# Mutations in a nanobody designed against a Marinimicrobia Rieske protein

The target was a Rieske domain-containing protein from Marinimicrobia bacterium: MIKVCHVKDLPEKTAKVIMVHETPVAVFNVGGNIFAWDNRCPHRGASLGDGYITDTTVQCKFHLWEFDIKKECAVANETIQLRSYQLEIIKGMIYLKNL

The starting nanobody (VHH), numbered sequentially along its chain, was: QVKLEESGGGSVQAGGSLRLSCAASGHKSSHYIRGWFRQVPGKEREGVARIDNIDGATWYADSVRDRFTISQDNAKNTVYLQMNSLKLEDTAIYYCTLLMISPSSPGRIELVWGQGTQVTVSS

In silico complex, binder last:
């Protein structure tokens, strides 16, 4: 497992980006719900962790594609899915599980 | 389904005390964080206090440190918030929370919310 950060260190409507080998992974906190996506936007690889985060979406900054947090896909085209990583929480520390 | 049942809210004069309780049911997770959030009308919800179920480690918002004490009874699946030296600015809806691996979407971490209990502090 890869250590991400303590839950107290991941503010609302933010993401922490960590490297998993050569893949950047963004770990988001939205409404206290914590999830992890490949940080590279499916369109052109822009950093999703630096995007605009609402209660229901993450929007890529450069091409403004919106991704549904609950469905884990593009709002405009649900066949465009985000790669989701599995998390674990132990004593308040967030871990990214190996695939 | 995870259920959180809050109690102990009410009205109190400034300088007074209240104790909130929250019983949890419907989960089998071994690692979770019990907590309290609050919301003043027109503002975002804010974290108040949290306690880890395993080692009892606590965290408090700076605004309540040394006045509020979070505690738990693991055998009863219950978390408590002792609120002392209450101030007008402590008036809010207080929500019990449980932070855990999502039962319906394993691999995501979910913050489960209670229905809220009103705390009103008057001068």
């Amino acid at each position: 497992m890869i250590k991400v950060c303590h839950v107290k260190d991941l503010p609302e409507k933010t993401a922490k980006v960590i490297m998993v080998h050569e893949t950047p992974v963004a770990v988001f906190n939205v409404g206290g719900n914590i999830f992890a996506w490949d940080n590279r936007c499916p369109h052109r690889g822009a950093s999703l962790g630096d995007g605009y985060i609402t209660d229901t979406t993450v929007q890529c900054k450069f091409h403004l594609w919106e991704f549904d947090i609950k469905k884990e896909c593009a709002v405009a085209n649900e066949t465009i899915q985000l790669r989701s990583y599995q998390l674990e929480i132990i004593k308040g520390m967030i871990y990214l599980k190996n695939l | 389904q995870v259920k959180l049942e809050e109690s102990g809210g009410g009205s109190v004069q400034a300088g007074g005390s209240l104790r909130l309780s929250c019983a949890a049911s419907g989960h089998k997770s071994s690692h979770y964080i019990r907590g309290w959030f609050r919301q003043v009308p027109g503002k975002e919800r804010e974290g108040v206090a949290r306690i880890d179920n395993i080692d009892g480690a606590t965290w408090y918002a700076d605004s309540v440190r040394d006045r509020f004490t979070i505690s738990q009874d693991n055998a009863k699946n219950t978390v408590y918030l002792q609120m002392n030296s209450l101030k007008l600015e402590d008036t809010a809806i207080y929500y019990c929370t449980l932070l855990m691996i999502s039962p319906s979407s394993p691999g995501r971490i979910e913050l489960v919310w209670g229905q809220g209990t009103q705390v009103t502090v008057s001068s």

All structures and binding effects described here were computed, not measured in the laboratory.

## Trial 1: D52G, G107A, R108S

D52G, G107A and R108S were expected to hurt greatly relative to the starting design, and no reliable binding mode emerged. In CDR3, R108 had formed a salt bridge with target E72, and G107 a backbone hydrogen bond with target L87. In CDR2, D52 had rested against target K91. Serine cannot supply that salt bridge, which may have contributed.

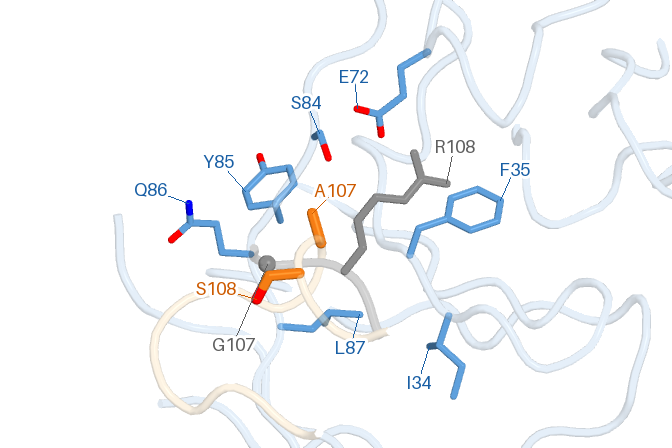
R108S and G107A overlaid on the earlier pose near target F35, E72 and L87, with old side chains gray, new ones orange and target residues blue. Here and below, any dashes link polar atoms that lie close in one sampled model; a bond that most other predictions lack is treated as absent in the text.

## Trial 2: S104D, P106R, I109L

The CDR3 mutations S104D, P106R and I109L were expected to help, and this variant became the current lead. P106 had only grazed target Q86, whereas R106 formed a salt bridge with target E72 and a hydrogen bond to the target K70 backbone. L109 kept isoleucine's backbone bond to target I34 and its hydrophobic seat among target I34, L87, I89 and I94. Neither residue at 104 made persistent contact.

Elsewhere, binder I33 gained packing against target I89 and binder S105 a backbone bond to target Q86, while binder L99 left target V7 and I89. The new charge pair plausibly explained the gain, but was not tested alone.

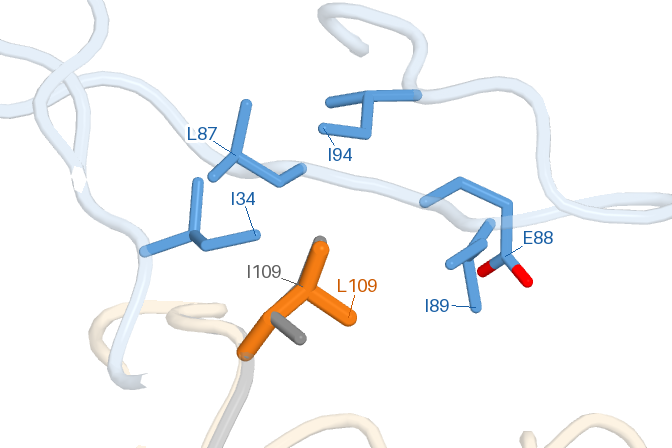
I109L among target I34, L87, I89 and I94.

## Trial 3: S105G, L111A

Together, S105G and L111A were expected to hurt severely, leaving the nanobody's placement uncertain. In CDR3, L111 had lain against target G32 and bonded through its backbone to target N33. Alanine would cover less of that surface, and glycine might loosen the backbone that bonded to target Q86.

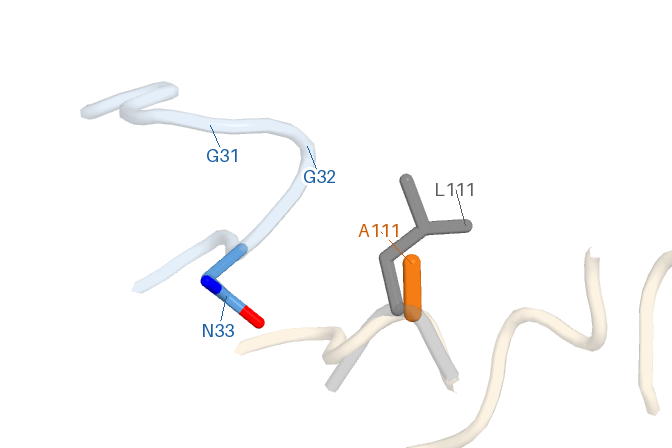
L111A overlaid on the earlier pose near target G31, G32 and N33.

## Trial 4: D52L, S105G, L111A

Combining D52L with S105G and L111A was also expected to hurt greatly. In the current lead, D52 hydrogen-bonded to the backbone of target K91 and G92, which a leucine side chain cannot do. The nanobody shifted, and none of the mutated residues held a lasting contact. Binder H31, W59 and I101 also lost their packing against target I90, H6 and E88, respectively.

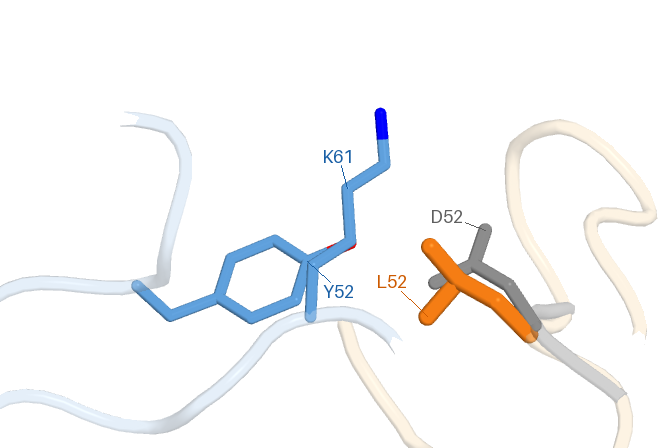
D52L near target Y52 and K61, with the old binder overlaid on the new pose.

## Trial 5: D52L, L111A

The pair D52L and L111A was expected to hurt badly and gave no dependable complex. A large loss thus did not require S105G. Weakening the contacts at both target K91 and target G32 may have sufficed.

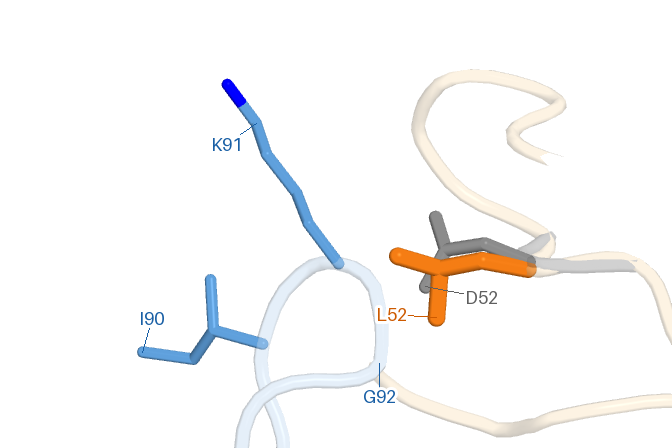
D52L overlaid on the earlier pose near target I90, K91 and G92.

## Trial 6: G107L, R108Y, L109N

G107L, R108Y and L109N were expected to hurt sharply, with no well-defined binding mode. Tyrosine removed the charge that paired with target E72, and asparagine would bring a polar amide into the hydrophobic patch around target I34. Leucine might also crowd the backbone pairing with target L87.

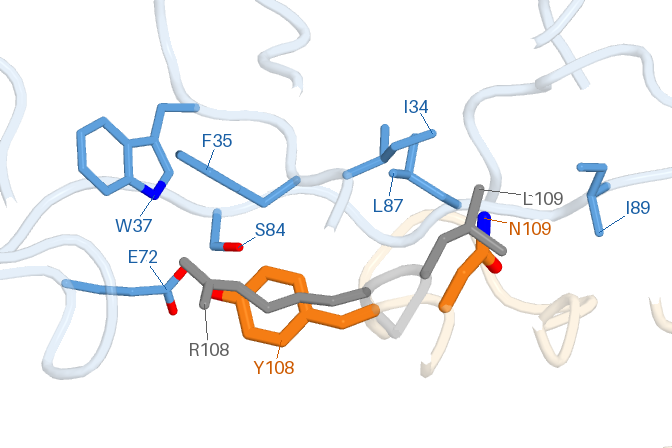
R108Y and L109N overlaid on the earlier pose near target I34, F35, E72 and L87.

## Trial 7: I33M, R50Q, L111W

Introducing I33M, R50Q and L111W was expected to hurt greatly. In CDR1, M33 kept contact with target I89 and added target G92, while CDR2 position 50 still only brushed target V7. W111 packed against target V7 and G32, and its backbone bond moved from target N33 to G32.

Binder D55 gained a salt bridge with target K91, and binder L99 reached target V7 and I34. However, hydrogen bonds to target G92 and Q86 disappeared, as did packing against target H6. This mixed exchange did not explain so large a decline.

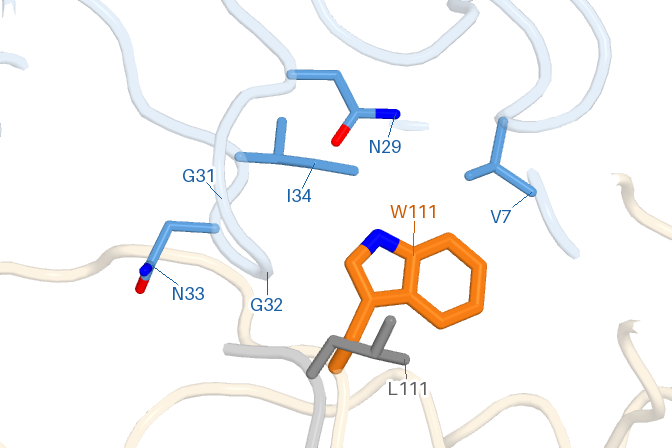
L111W beside target V7, G32 and N33.

## Trial 8: D52L, M100Q

D52L with M100Q was expected to hurt severely, and the complex could not be modelled reliably. M100 in CDR3 had no persistent target contact, so the cause may have been the loss of D52's hydrogen bonds or an altered CDR3 shape.

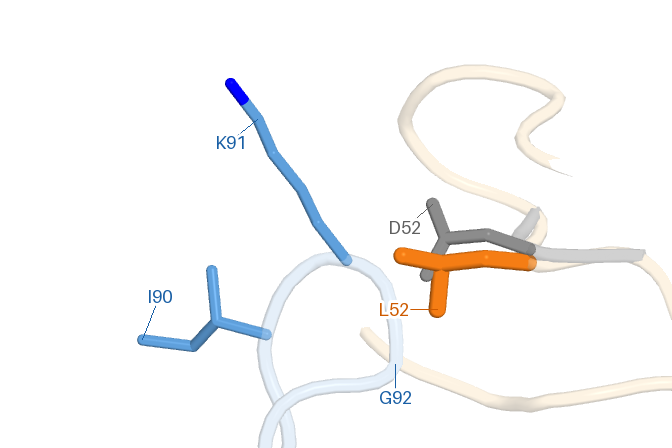
D52L overlaid on the earlier pose beside target K91 and G92.

## Trial 9: D52A, R106G, L111Y

The set D52A, R106G and L111Y was expected to hurt heavily, leaving the orientation unresolved. It removed the side chains that bonded to the target K91 and K70 backbones, along with R106's salt bridge to target E72. Tyrosine may also have fitted poorly against target G32.

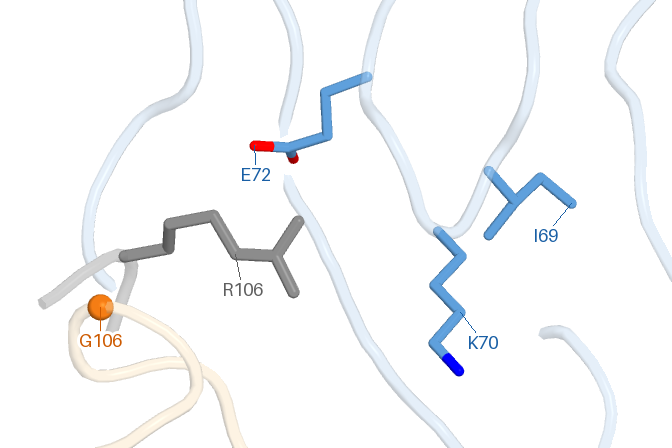
R106G overlaid on the earlier pose near target I69, K70 and E72.

## Trial 10: D52E, W59Y

The conservative CDR2 mutations D52E and W59Y were expected to hurt. The longer E52 still touched target K91, but hydrogen-bonded to target H6 instead of the target K91 and G92 backbone. Y59 kept tryptophan's contacts with target H6 and K8 but lost target V7. These losses apparently outweighed new packing by binder H31, L99 and I101.

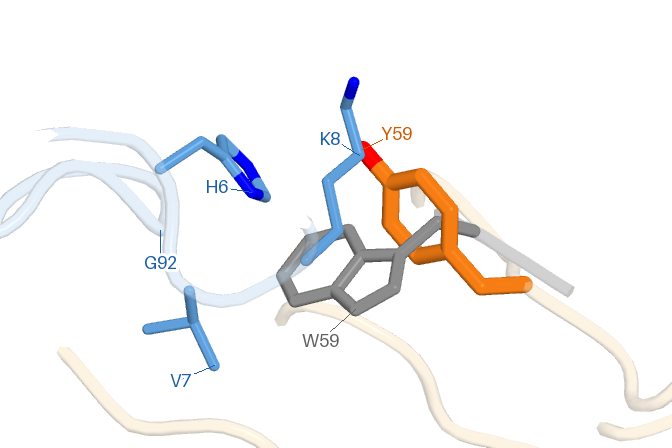
W59Y beside target H6, V7 and K8.

## Trial 11: R108M, E110R, L111Y

R108M, E110R and L111Y were expected to hurt greatly and yielded no convincing placement. Methionine might preserve R108's packing against target F35, but not its salt bridge or its hydrogen bond to the target I69 backbone. E110 had only skimmed target N33, so the role of its charge reversal was unclear.

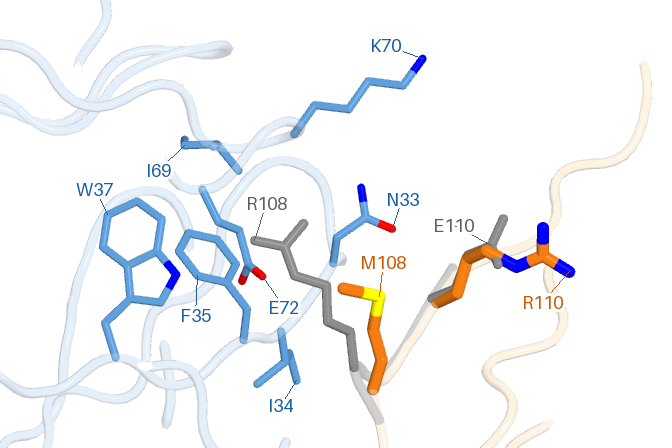
R108M and E110R overlaid on the earlier pose near target N33, F35, I69 and E72.

## Trial 12: R50N, D52V, L111I

Together, R50N, D52V and L111I were expected to hurt badly, again without a trustworthy complex. R50 had made little contact. Valine could not reproduce D52's hydrogen bonds, and β-branched isoleucine may have suited target G32 less well than leucine.

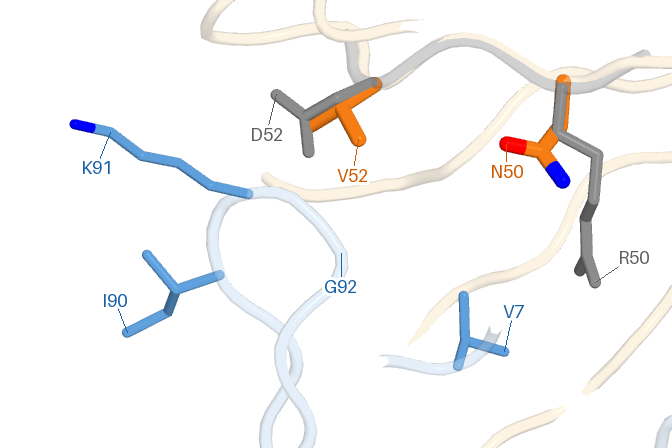
D52V and R50N overlaid on the earlier pose near target V7, K91 and G92.

## Trial 13: M100S, S105G

M100S plus S105G was expected to hurt severely, and the binding mode became uncertain. The contacts explained little, because M100 had no steady partner and glycine could in principle retain S105's backbone bond to target Q86. A more flexible CDR3 was one possible cause.

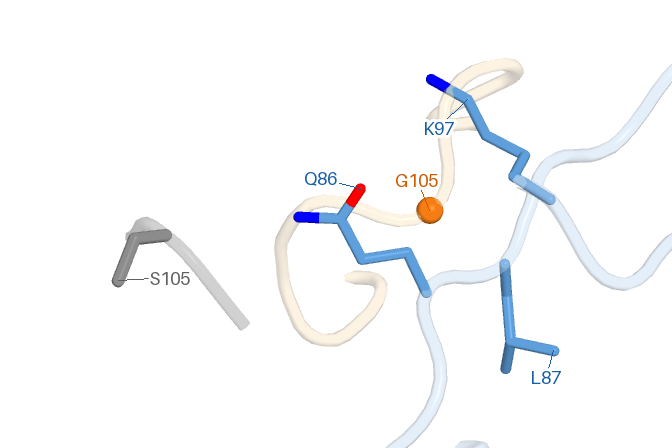
S105G overlaid on the earlier pose near target Q86, L87 and K97.

## Trial 14: D52F, S105K

D52F and S105K were expected to hurt sharply, with no credible bound structure. Phenylalanine replaced a small hydrogen-bond acceptor with a bulky ring that might crowd the target K91 loop. Lysine added length and positive charge near target Q86.

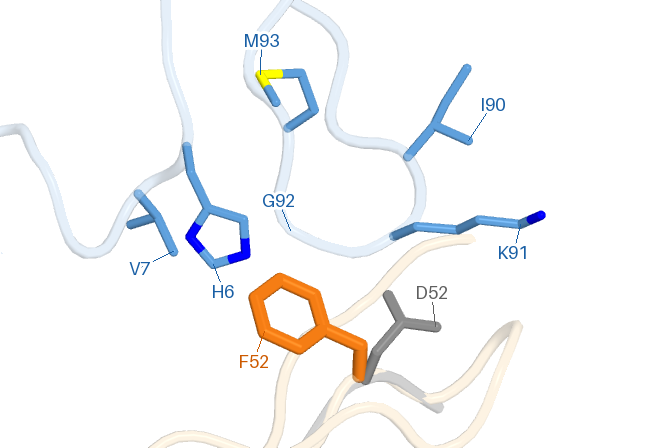
D52F overlaid on the earlier pose near target H6, K91 and G92.

## Trial 15: D52L, I54D

D52L and I54D were expected to help, and this variant became the current lead. L52 gave up aspartate's hydrogen bonds and packed against target K91 and G92. Whereas I54 had made no lasting contact, D54 lay against target K91 and hydrogen-bonded to its backbone. Binder H31 also gained contact with target I89.

D52L had accompanied large losses in trials 4, 5 and 8. This suggested that D54 took over the polar role of D52, although those variants also carried other mutations.

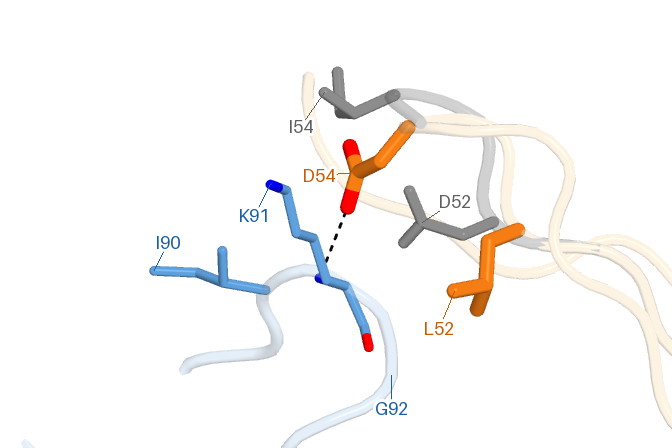
D52L and I54D beside target I90, K91 and G92.

## Trial 16: S105G, R108G, L111K

Against the current lead, S105G, R108G and L111K were expected to hurt greatly, and no clear binding mode remained. R108G removed the side chain that engaged target F35, I69 and E72. The glycines may also have slackened CDR3, while lysine brought charge to a position that had packed against target G32.

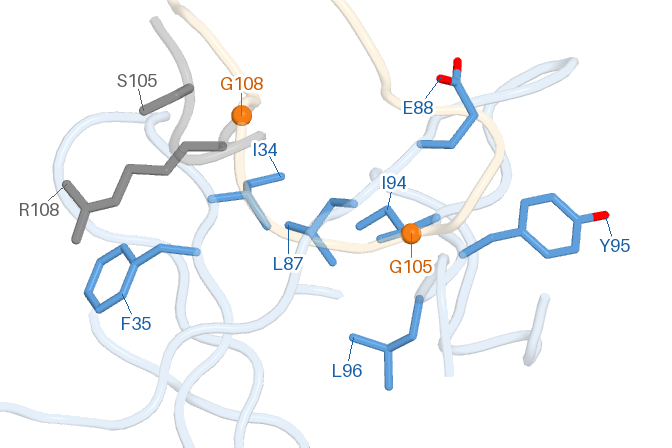
R108G and S105G overlaid on the earlier pose near target I34, F35 and L87.

## Final design: D52L, I54D, S104D, P106R, I109L

The best design combined the mutations of trials 2 and 15, which together were expected to help greatly relative to the start: QVKLEESGGGSVQAGGSLRLSCAASGHKSSHYIRGWFRQVPGKEREGVARILNDDGATWYADSVRDRFTISQDNAKNTVYLQMNSLKLEDTAIYYCTLLMISPDSRGRLELVWGQGTQVTVSS

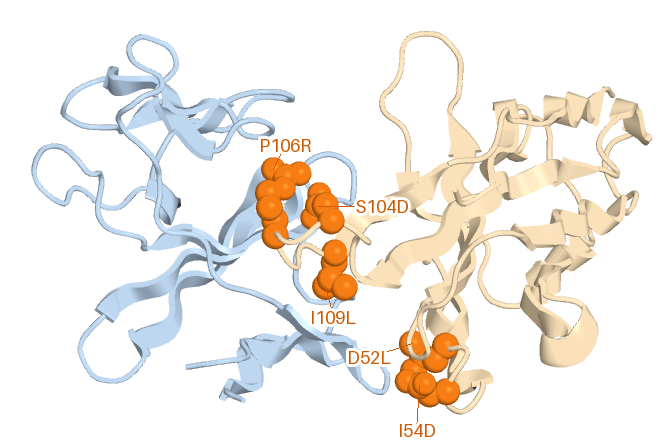
The final complex, with the target pale blue, the binder pale orange and side chains that differ from the start as orange spheres.

The predictions favored a CDR3 that paired its backbone with target L87 and I34 through G107 and L109, with an aliphatic side chain at 109 in the hydrophobic patch. They also favored arginines at binder 106 and 108 beside target E72, and leucine at binder 111 against target G32. In CDR2, they favored an aspartate that reached the target K91 backbone, best placed at 54 with leucine at 52, while binder W59 covered target H6 and K8.

Because mutations always came in groups, these preferences remained inferences. The predictions disfavored variants that lost R108, made binder 109 polar, replaced binder S105, G107 or L111, or removed D52 without supplying a new aspartate nearby.